Reshaping a minibinder for a Clostridium DUF1450 protein

The target is a DUF1450 domain-containing protein from Clostridium, possibly just one domain of it: MIKRVGVKFCGNCNPHINTAFLLEQLKNSSRDMKFVCWEKNKYDILLLLNSCPVGCATRPEFDGPLVIVTSDSVNYLPVSFEKIVNEILKALRQKF

The starting design is an 89-residue minibinder: SEEMERLRELQRMLGMFKAYLEKYGPKKFSKEELREKMREYHEIAREVHEMEARGVPPSEIIKKLLEFFEKNREIVERAMRAVEEERRQ

In silico complex, binder last:
Amino acid sequence: MIKRVGVKFCGNCNPHINTAFLLEQLKNSSRDMKFVCWEKNKYDILLLLNSCPVGCATRPEFDGPLVIVTSDSVNYLPVSFEKIVNEILKALRQKF
Amino acid sequence: SEEMERLRELQRMLGMFKAYLEKYGPKKFSKEELREKMREYHEIAREVHEMEARGVPPSEIIKKLLEFFEKNREIVERAMRAVEEERRQ
Repeated sequence: MIKRVGVKFCGNCNPHINTAFLLEQLKNSSRDMKFVCWEKNKYDILLLLNSCPVGCATRPEFDGPLVIVTSDSVNYLPVSFEKIVNEILKALRQKF
Repeated sequence: SEEMERLRELQRMLGMFKAYLEKYGPKKFSKEELREKMREYHEIAREVHEMEARGVPPSEIIKKLLEFFEKNREIVERAMRAVEEERRQ
């Protein structure tokens, strides 16, 4: 069964990374997930994609599983630039 | 550099502070208390962003963040504990 991942971007107040490009890398690196706009779709897991180290995207009302990505962390565990796509996918799969 | 790594660590701690307030705040604080703490968060987050954009040395931003965390020690400790507990699941 393919899990639906709702995606919310931050407002890009101080971008360190390109989160739109990061999302495309995630789409291209997975077949077990469908990434959808959090506002227009139902979803099983919420993904907050923040372009800065702090993470300014406001958590919407959603009681389900959540993964928070910042420019240098996944769920506030530091990750290197080279590993961040795989760590995001790992964190999402743990919420299946 | 070591200072830049320290700054990134403190910025992550600020993110944990916000995430804690958003997830647990409604259960742990009155509406008034939560509103005040979120206002304090937005103020320091804006300040850090502006300092970084101006090229302020990391040591000065670190000092500002440490002052904020000292004023909010209990919430910061709860936020970090919550993240650690989620890591162990």

All the structures and outcomes here are computed predictions, and none has been checked by experiment.

The first variant is Arg12Val. In the starting design, our baseline, Arg12 on helix 1 forms a salt bridge with the target's Asp72 and rests against its Tyr76 and Pro78. Is the target predicted to be held more firmly after this edit? No, far less firmly, and there is no longer a reliable binding pose. Valine probably offers too little, having neither the charge for the salt bridge nor the reach of arginine.

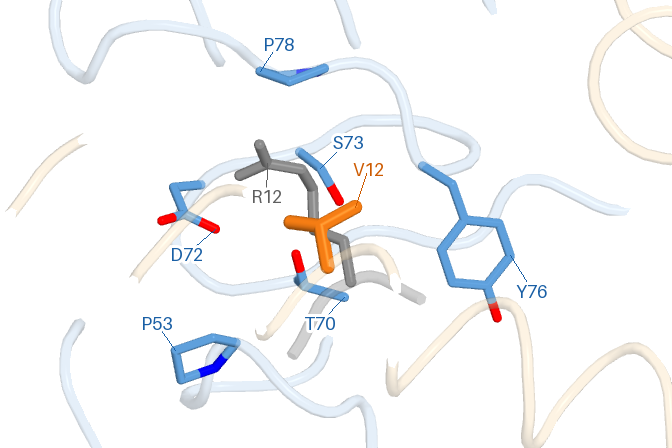
Arg12Val near the target's Asp72, Tyr76 and Pro78, with the old side chain in gray, the new one in orange and target residues in blue. In every panel, a dashed line is a polar contact in that particular model; only those that persist from model to model count as bonds in the text.

Phe29Tyr adds a hydroxyl to a binder loop residue that has no consistent contact with the target. Tighter or looser predicted binding? Neither, really. Tyrosine also stays clear of the target, so the hydroxyl presumably has nothing there to engage. Phe29 stays.

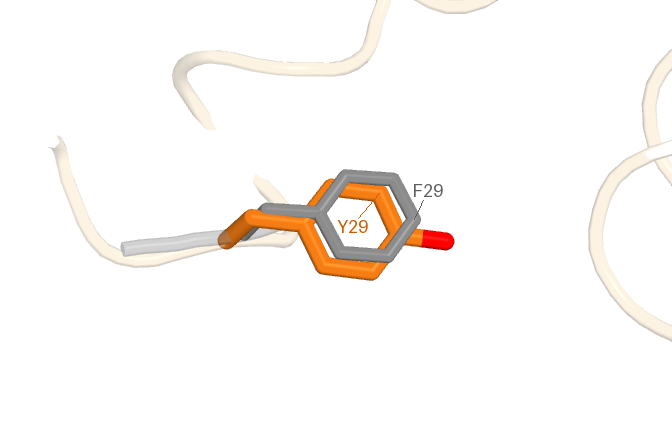
Phe29Tyr, with no target residue near enough to draw.

Arg12Trp puts a large aromatic where the binder's arginine meets the target's Asp72, Tyr76 and Pro78. What's the verdict? Very unfavorable: predicted binding is much weaker, and no convincing complex emerges. Extra size is apparently no substitute for arginine, perhaps because the rigid ring fits poorly and leaves Asp72 without a partner.

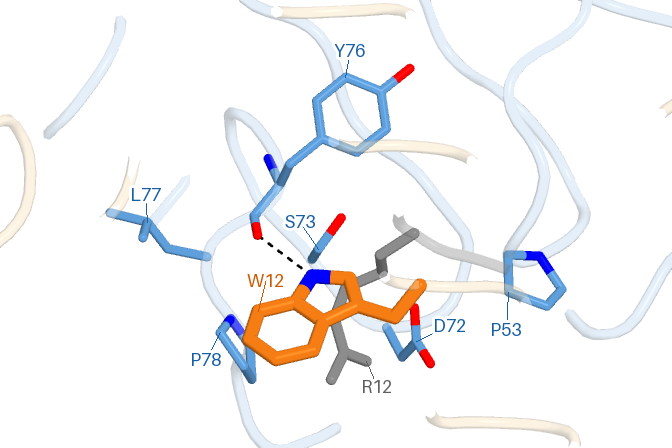
Arg12Trp beside the target's Asp72, Tyr76 and Pro78.

Met16, one turn along helix 1, lies against the target's Tyr76. Would Met16Leu be expected to bind any differently from the baseline? Yes, more weakly. Leucine still touches Tyr76, so the contacts alone don't explain the loss. Methionine's flexible, unbranched chain may simply settle against the ring better.

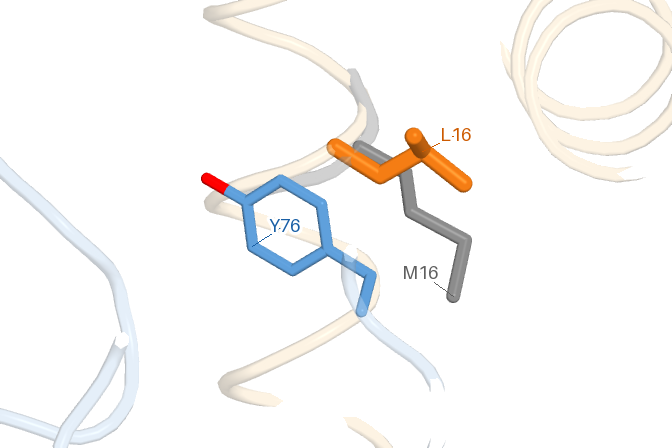
Met16Leu next to the target's Tyr76.

Glu22Leu/Arg87Phe replaces two charged binder residues. Glu22, on helix 1, leans on the target's Arg59 and hydrogen bonds to its backbone. Arg87, on helix 3, bonds to the backbone of the target's Tyr76 and touches Leu77. Is the pair positive, negative or null for predicted affinity? Strongly negative, most likely, with no dependable pose. Both new side chains give up hydrogen bonding, but this variant can't tell us which edit does the damage.

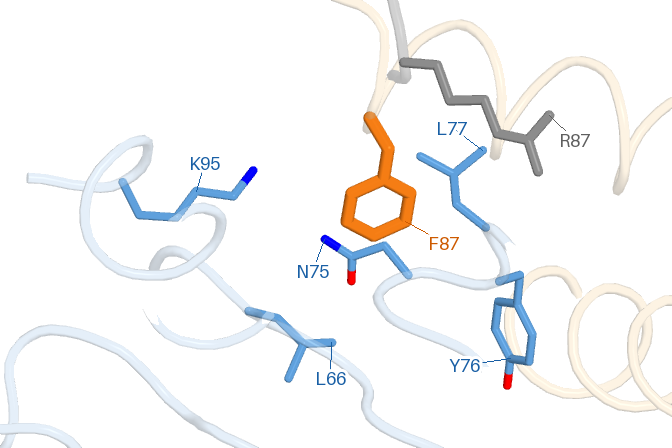
Arg87Phe laid onto the earlier design's pose, near the target's Asn75, Tyr76 and Leu77.

The binder's Arg8, early in helix 1, sits against the target's Pro53. What is the expected affinity change for Arg8Tyr? None to speak of. Tyrosine keeps Pro53 and reaches the target's His16, while the binder's Lys18 gains a hydrogen bond to the backbone of the target's Gly55. The added contacts may only offset what arginine supplied, and the baseline stands.

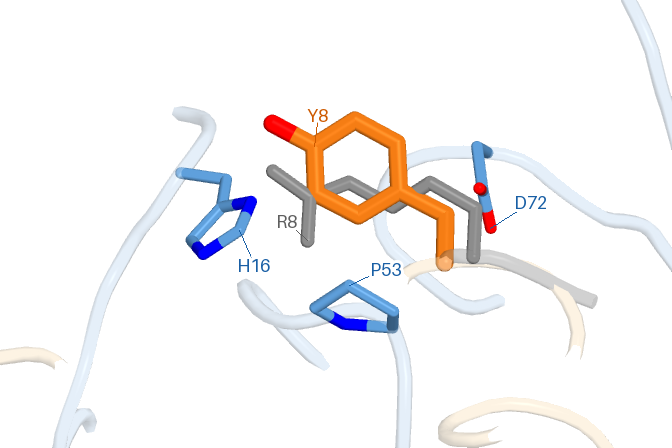
Arg8Tyr with the target's His16, Pro53 and Asp72.

On helix 2, the binder's His49 hydrogen bonds to the backbone of the target's Cys13 and presses against Asn14. Does His49Phe give a firmer predicted hold than the baseline? No, a less firm one. Phenylalanine touches both residues but cannot hydrogen bond with its side chain, and the binder's Lys23 loses touch with the target's Arg59. This stretch of target loop seems to prefer a polar partner.

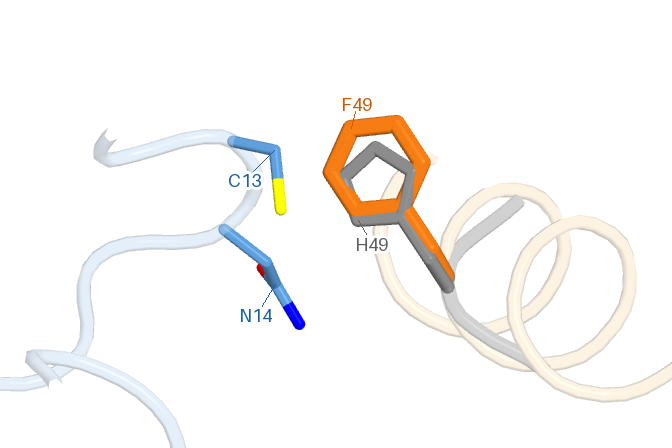
His49Phe facing the target's Cys13 and Asn14.

Ala45Tyr/Arg87Val changes a helix 2 alanine that has no regular target contact, along with the arginine that meets the target's Tyr76 backbone and Leu77. Is binding predicted to be tighter or looser? Tighter. The binder's Tyr45 now lies across the target's Cys52, Val54 and Cys56, and Val87 keeps Leu77 while dropping the hydrogen bond. Covering that largely nonpolar loop with a ring is a plausible source of the gain, though neither edit is tried alone. Both enter the baseline.

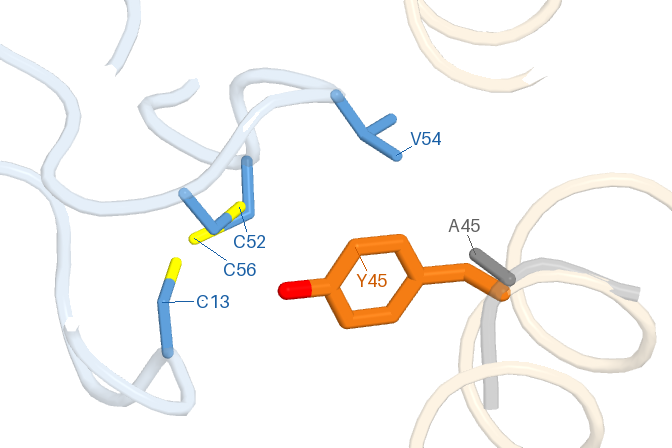
Ala45Tyr among the target's Cys13, Cys52, Val54 and Cys56.

In this new baseline, the binder's Glu22 touches the target's Thr58 and Arg59 and still bonds to the Arg59 backbone. How is Glu22Ile judged? Very unfavorably, with far weaker predicted binding and no trustworthy pose. Isoleucine removes both a hydrogen bond acceptor and a negative charge. That charge may ease the close approach of two positive side chains, the binder's Lys23 and the target's Arg59.

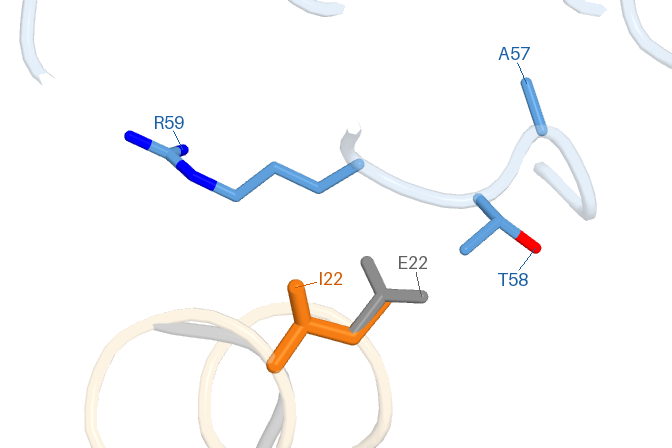
Glu22Ile laid onto the earlier design's pose, by the target's Ala57, Thr58 and Arg59.

Val83, on the binder's helix 3, only grazes the target's Asn75. Would Val83His alter predicted binding? No, essentially not. Histidine reaches the target's Tyr76, but that contact seems to be worth little here, and valine is kept.

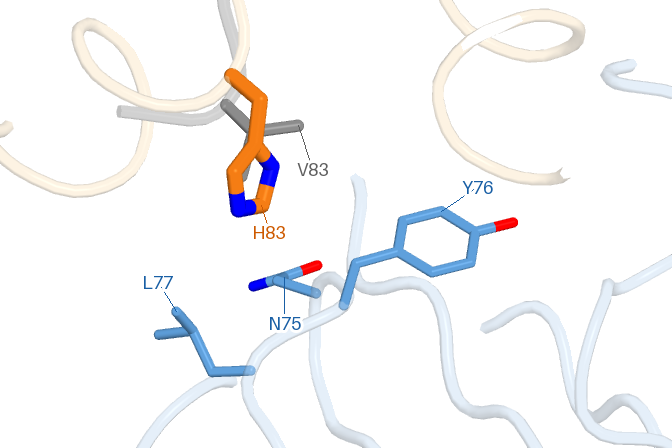
Val83His near the target's Asn75, Tyr76 and Leu77.

Glu22Met offers a flexible, unbranched side chain in place of the binder glutamate that meets the target's Thr58 and Arg59. How does it rate for predicted affinity: positive, negative or null? Heavily negative, in all likelihood, and the binder's placement becomes uncertain. Since methionine is close to glutamate in length, the result suggests that the carboxylate matters more than filling the space.

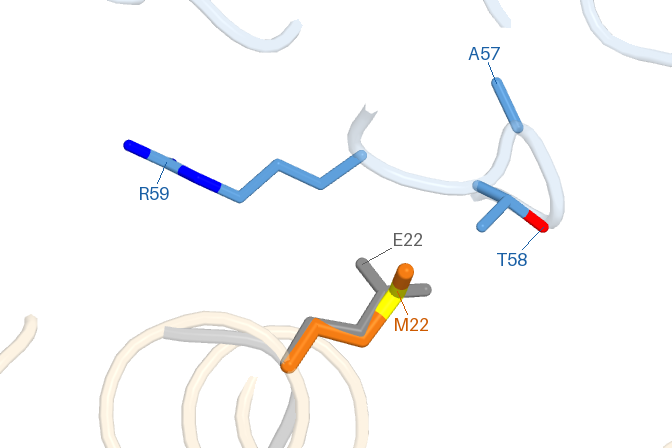
Glu22Met laid onto the earlier design's pose, alongside the target's Ala57, Thr58 and Arg59.

Arg12Gln/Glu22Ala neutralizes both the binder arginine paired with the target's Asp72 and the glutamate beside the target's Arg59. What change in affinity should we expect? A large decrease, with no credible pose. Other edits at each position have been costly on their own, so either or both could be responsible.

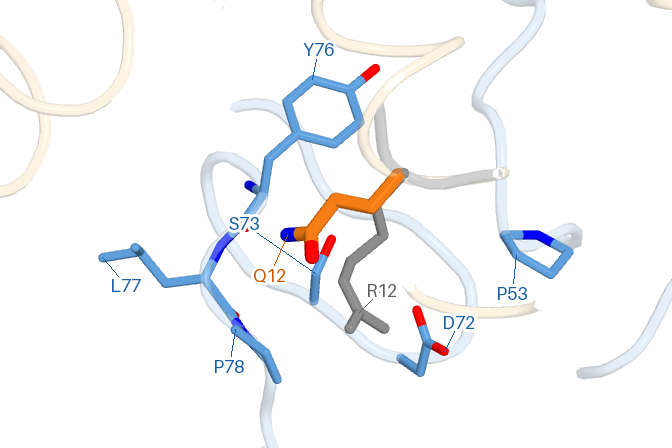
Arg12Gln laid onto the earlier design's pose, near the target's Asp72, Ser73, Tyr76 and Pro78.

Ala19, on the binder's helix 1, just brushes the target's Ile68 and Tyr76. Does Ala19Tyr leave the target more firmly bound in the model? Yes, more firmly. Tyrosine settles onto Ile68, on a target strand, probably covering hydrophobic surface that alanine is too short to use. Elsewhere, the binder's Val83 gains contact with the target's Tyr76 and Val87 with its Asn75, while Glu22 stops leaning on its Arg59. Tyr19 joins the baseline.

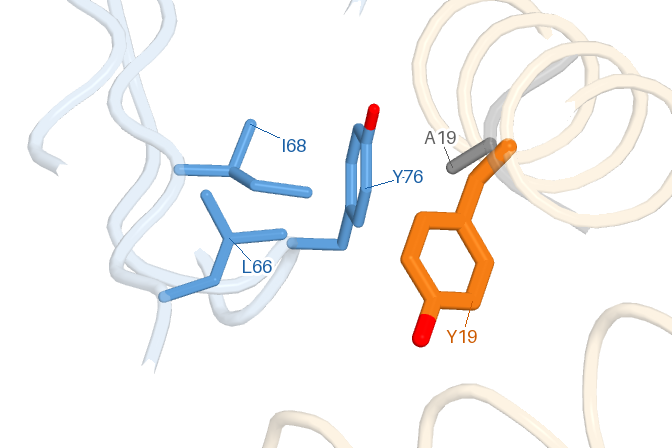
Ala19Tyr with the target's Leu66, Ile68 and Tyr76.

Arg12Ile brings a branched hydrophobe to the binder position that holds the salt bridge to the target's Asp72 and touches Tyr76 and Pro78. Does the modeled grip tighten or loosen? Neither, really. Isoleucine contacts all three plus the target's Ser73, and the binder's Arg8 takes over the salt bridge. The binder's Tyr19 also reaches Tyr76, while Glu22 loses its bond to the target's Arg59 and Tyr45 loses a contact it has picked up with the target's Cys13.

Good packing and a stand-in arginine probably make up for the missing charge. The baseline has changed since valine was tried, so the contrast may not come down to one extra carbon. With no predicted gain, Arg12 remains.

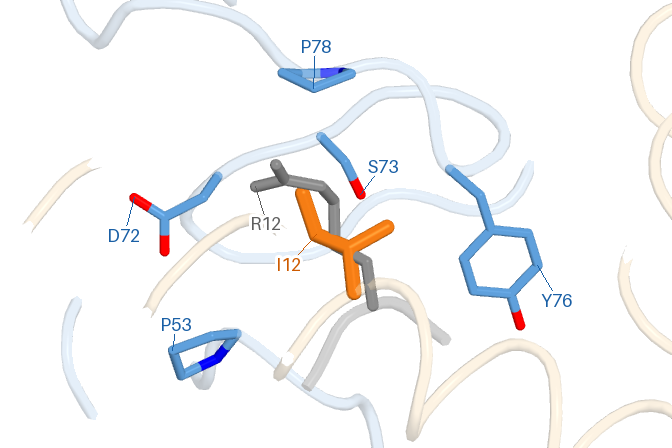
Arg12Ile amid the target's Asp72, Ser73, Tyr76 and Pro78.

Arg12Met swaps the same binder arginine, with its hold on the target's Asp72, Tyr76 and Pro78, for a long neutral chain. What's the call on this one? Unfavorable, with much weaker predicted binding. Methionine keeps only Tyr76, no replacement salt bridge appears, and the binder's Tyr45 slips off the target's Cys13. Hydrophobicity alone seems insufficient when Asp72 and Pro78 go unattended.

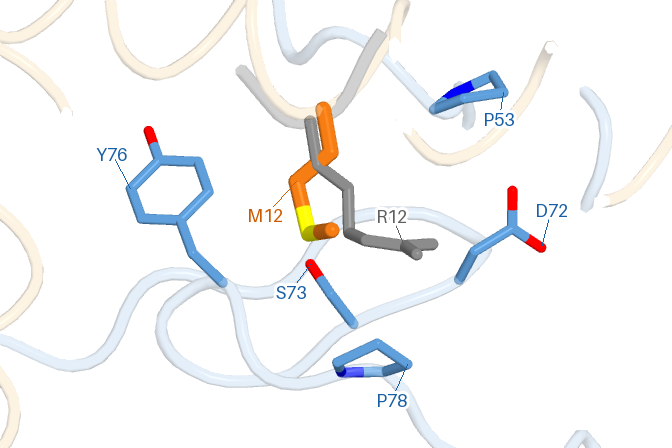
Arg12Met near the target's Asp72, Tyr76 and Pro78.

Met16Glu introduces a charge where the binder's methionine lies against the target's Tyr76. Would predicted binding differ from the baseline's? Yes, it is far weaker. Glutamate still touches Tyr76, though the binder's Tyr45 loses the target's Cys13. The likely cost is partly burying a carboxylate against an aromatic ring, a harsher mismatch than leucine's different shape.

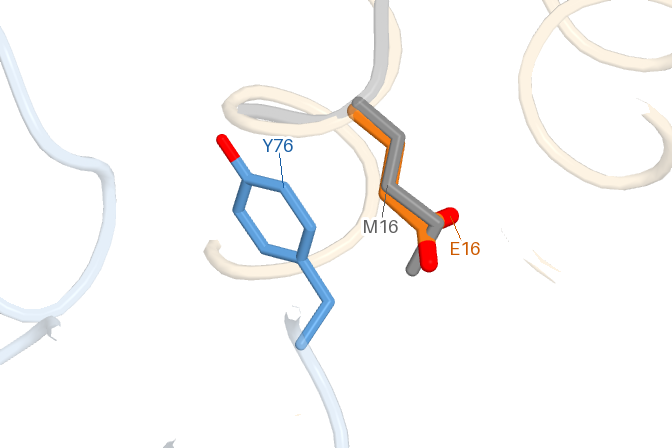
Met16Glu against the target's Tyr76.

The binder's His49 now hydrogen bonds to both the target's Cys13 backbone and its Asn14, against which it also rests. Is His49Asn positive, negative or null for computed affinity? Positive, most likely. Asparagine gives up the Cys13 bond but keeps both interactions with Asn14, and the binder's Arg12 adds contact with the target's Ser73. The contacts don't fully explain the gain, but a compact amide may fit this polar spot better than a ring. Asn49 is carried forward.

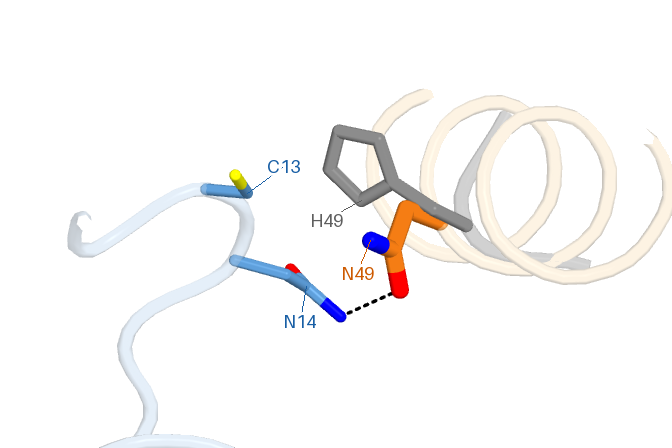
His49Asn beside the target's Cys13 and Asn14.

The best design therefore carries Ala19Tyr/Ala45Tyr/His49Asn/Arg87Val. It is predicted to bind far better than the starting design, and its modeled interface is a confident one.

Its sequence is: SEEMERLRELQRMLGMFKYYLEKYGPKKFSKEELREKMREYHEIYREVNEMEARGVPPSEIIKKLLEFFEKNREIVERAMRAVEEEVRQ

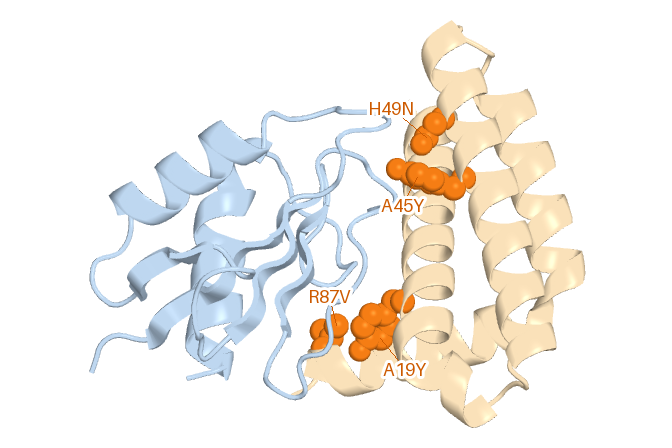
The final complex, with the target in pale blue, the binder in pale orange and the side chains that differ from the start as orange spheres.

So what does this target want? The predictions favor an interface carried mainly by the binder's helix 1. Position 12 should meet the target's Asp72, Tyr76 and Pro78, as arginine does, with isoleucine an equal alternative when Arg8 supplies the salt bridge. Position 16 prefers methionine against the target's Tyr76, position 19 tyrosine against its Ile68, and position 22 glutamate near its Thr58 and Arg59. The binder's Gln11, Leu14, Gly15 and Lys18 also make contacts, but are never varied.

On helix 2, the predictions favor a small polar residue at 49 for the target's Asn14, which the binder's Glu52 also bonds to. They favor tyrosine at 45 over the target's cysteine-rich loops too, though only as tested together with valine at 87 on helix 3.

The choices to avoid, by these predictions, are valine, tryptophan or methionine at binder position 12, leucine and especially glutamate at 16, hydrophobic replacements at 22, and phenylalanine at 49. The edits tried at 8, 29 and 83 make little predicted difference, even though those at 8 and 83 add contacts.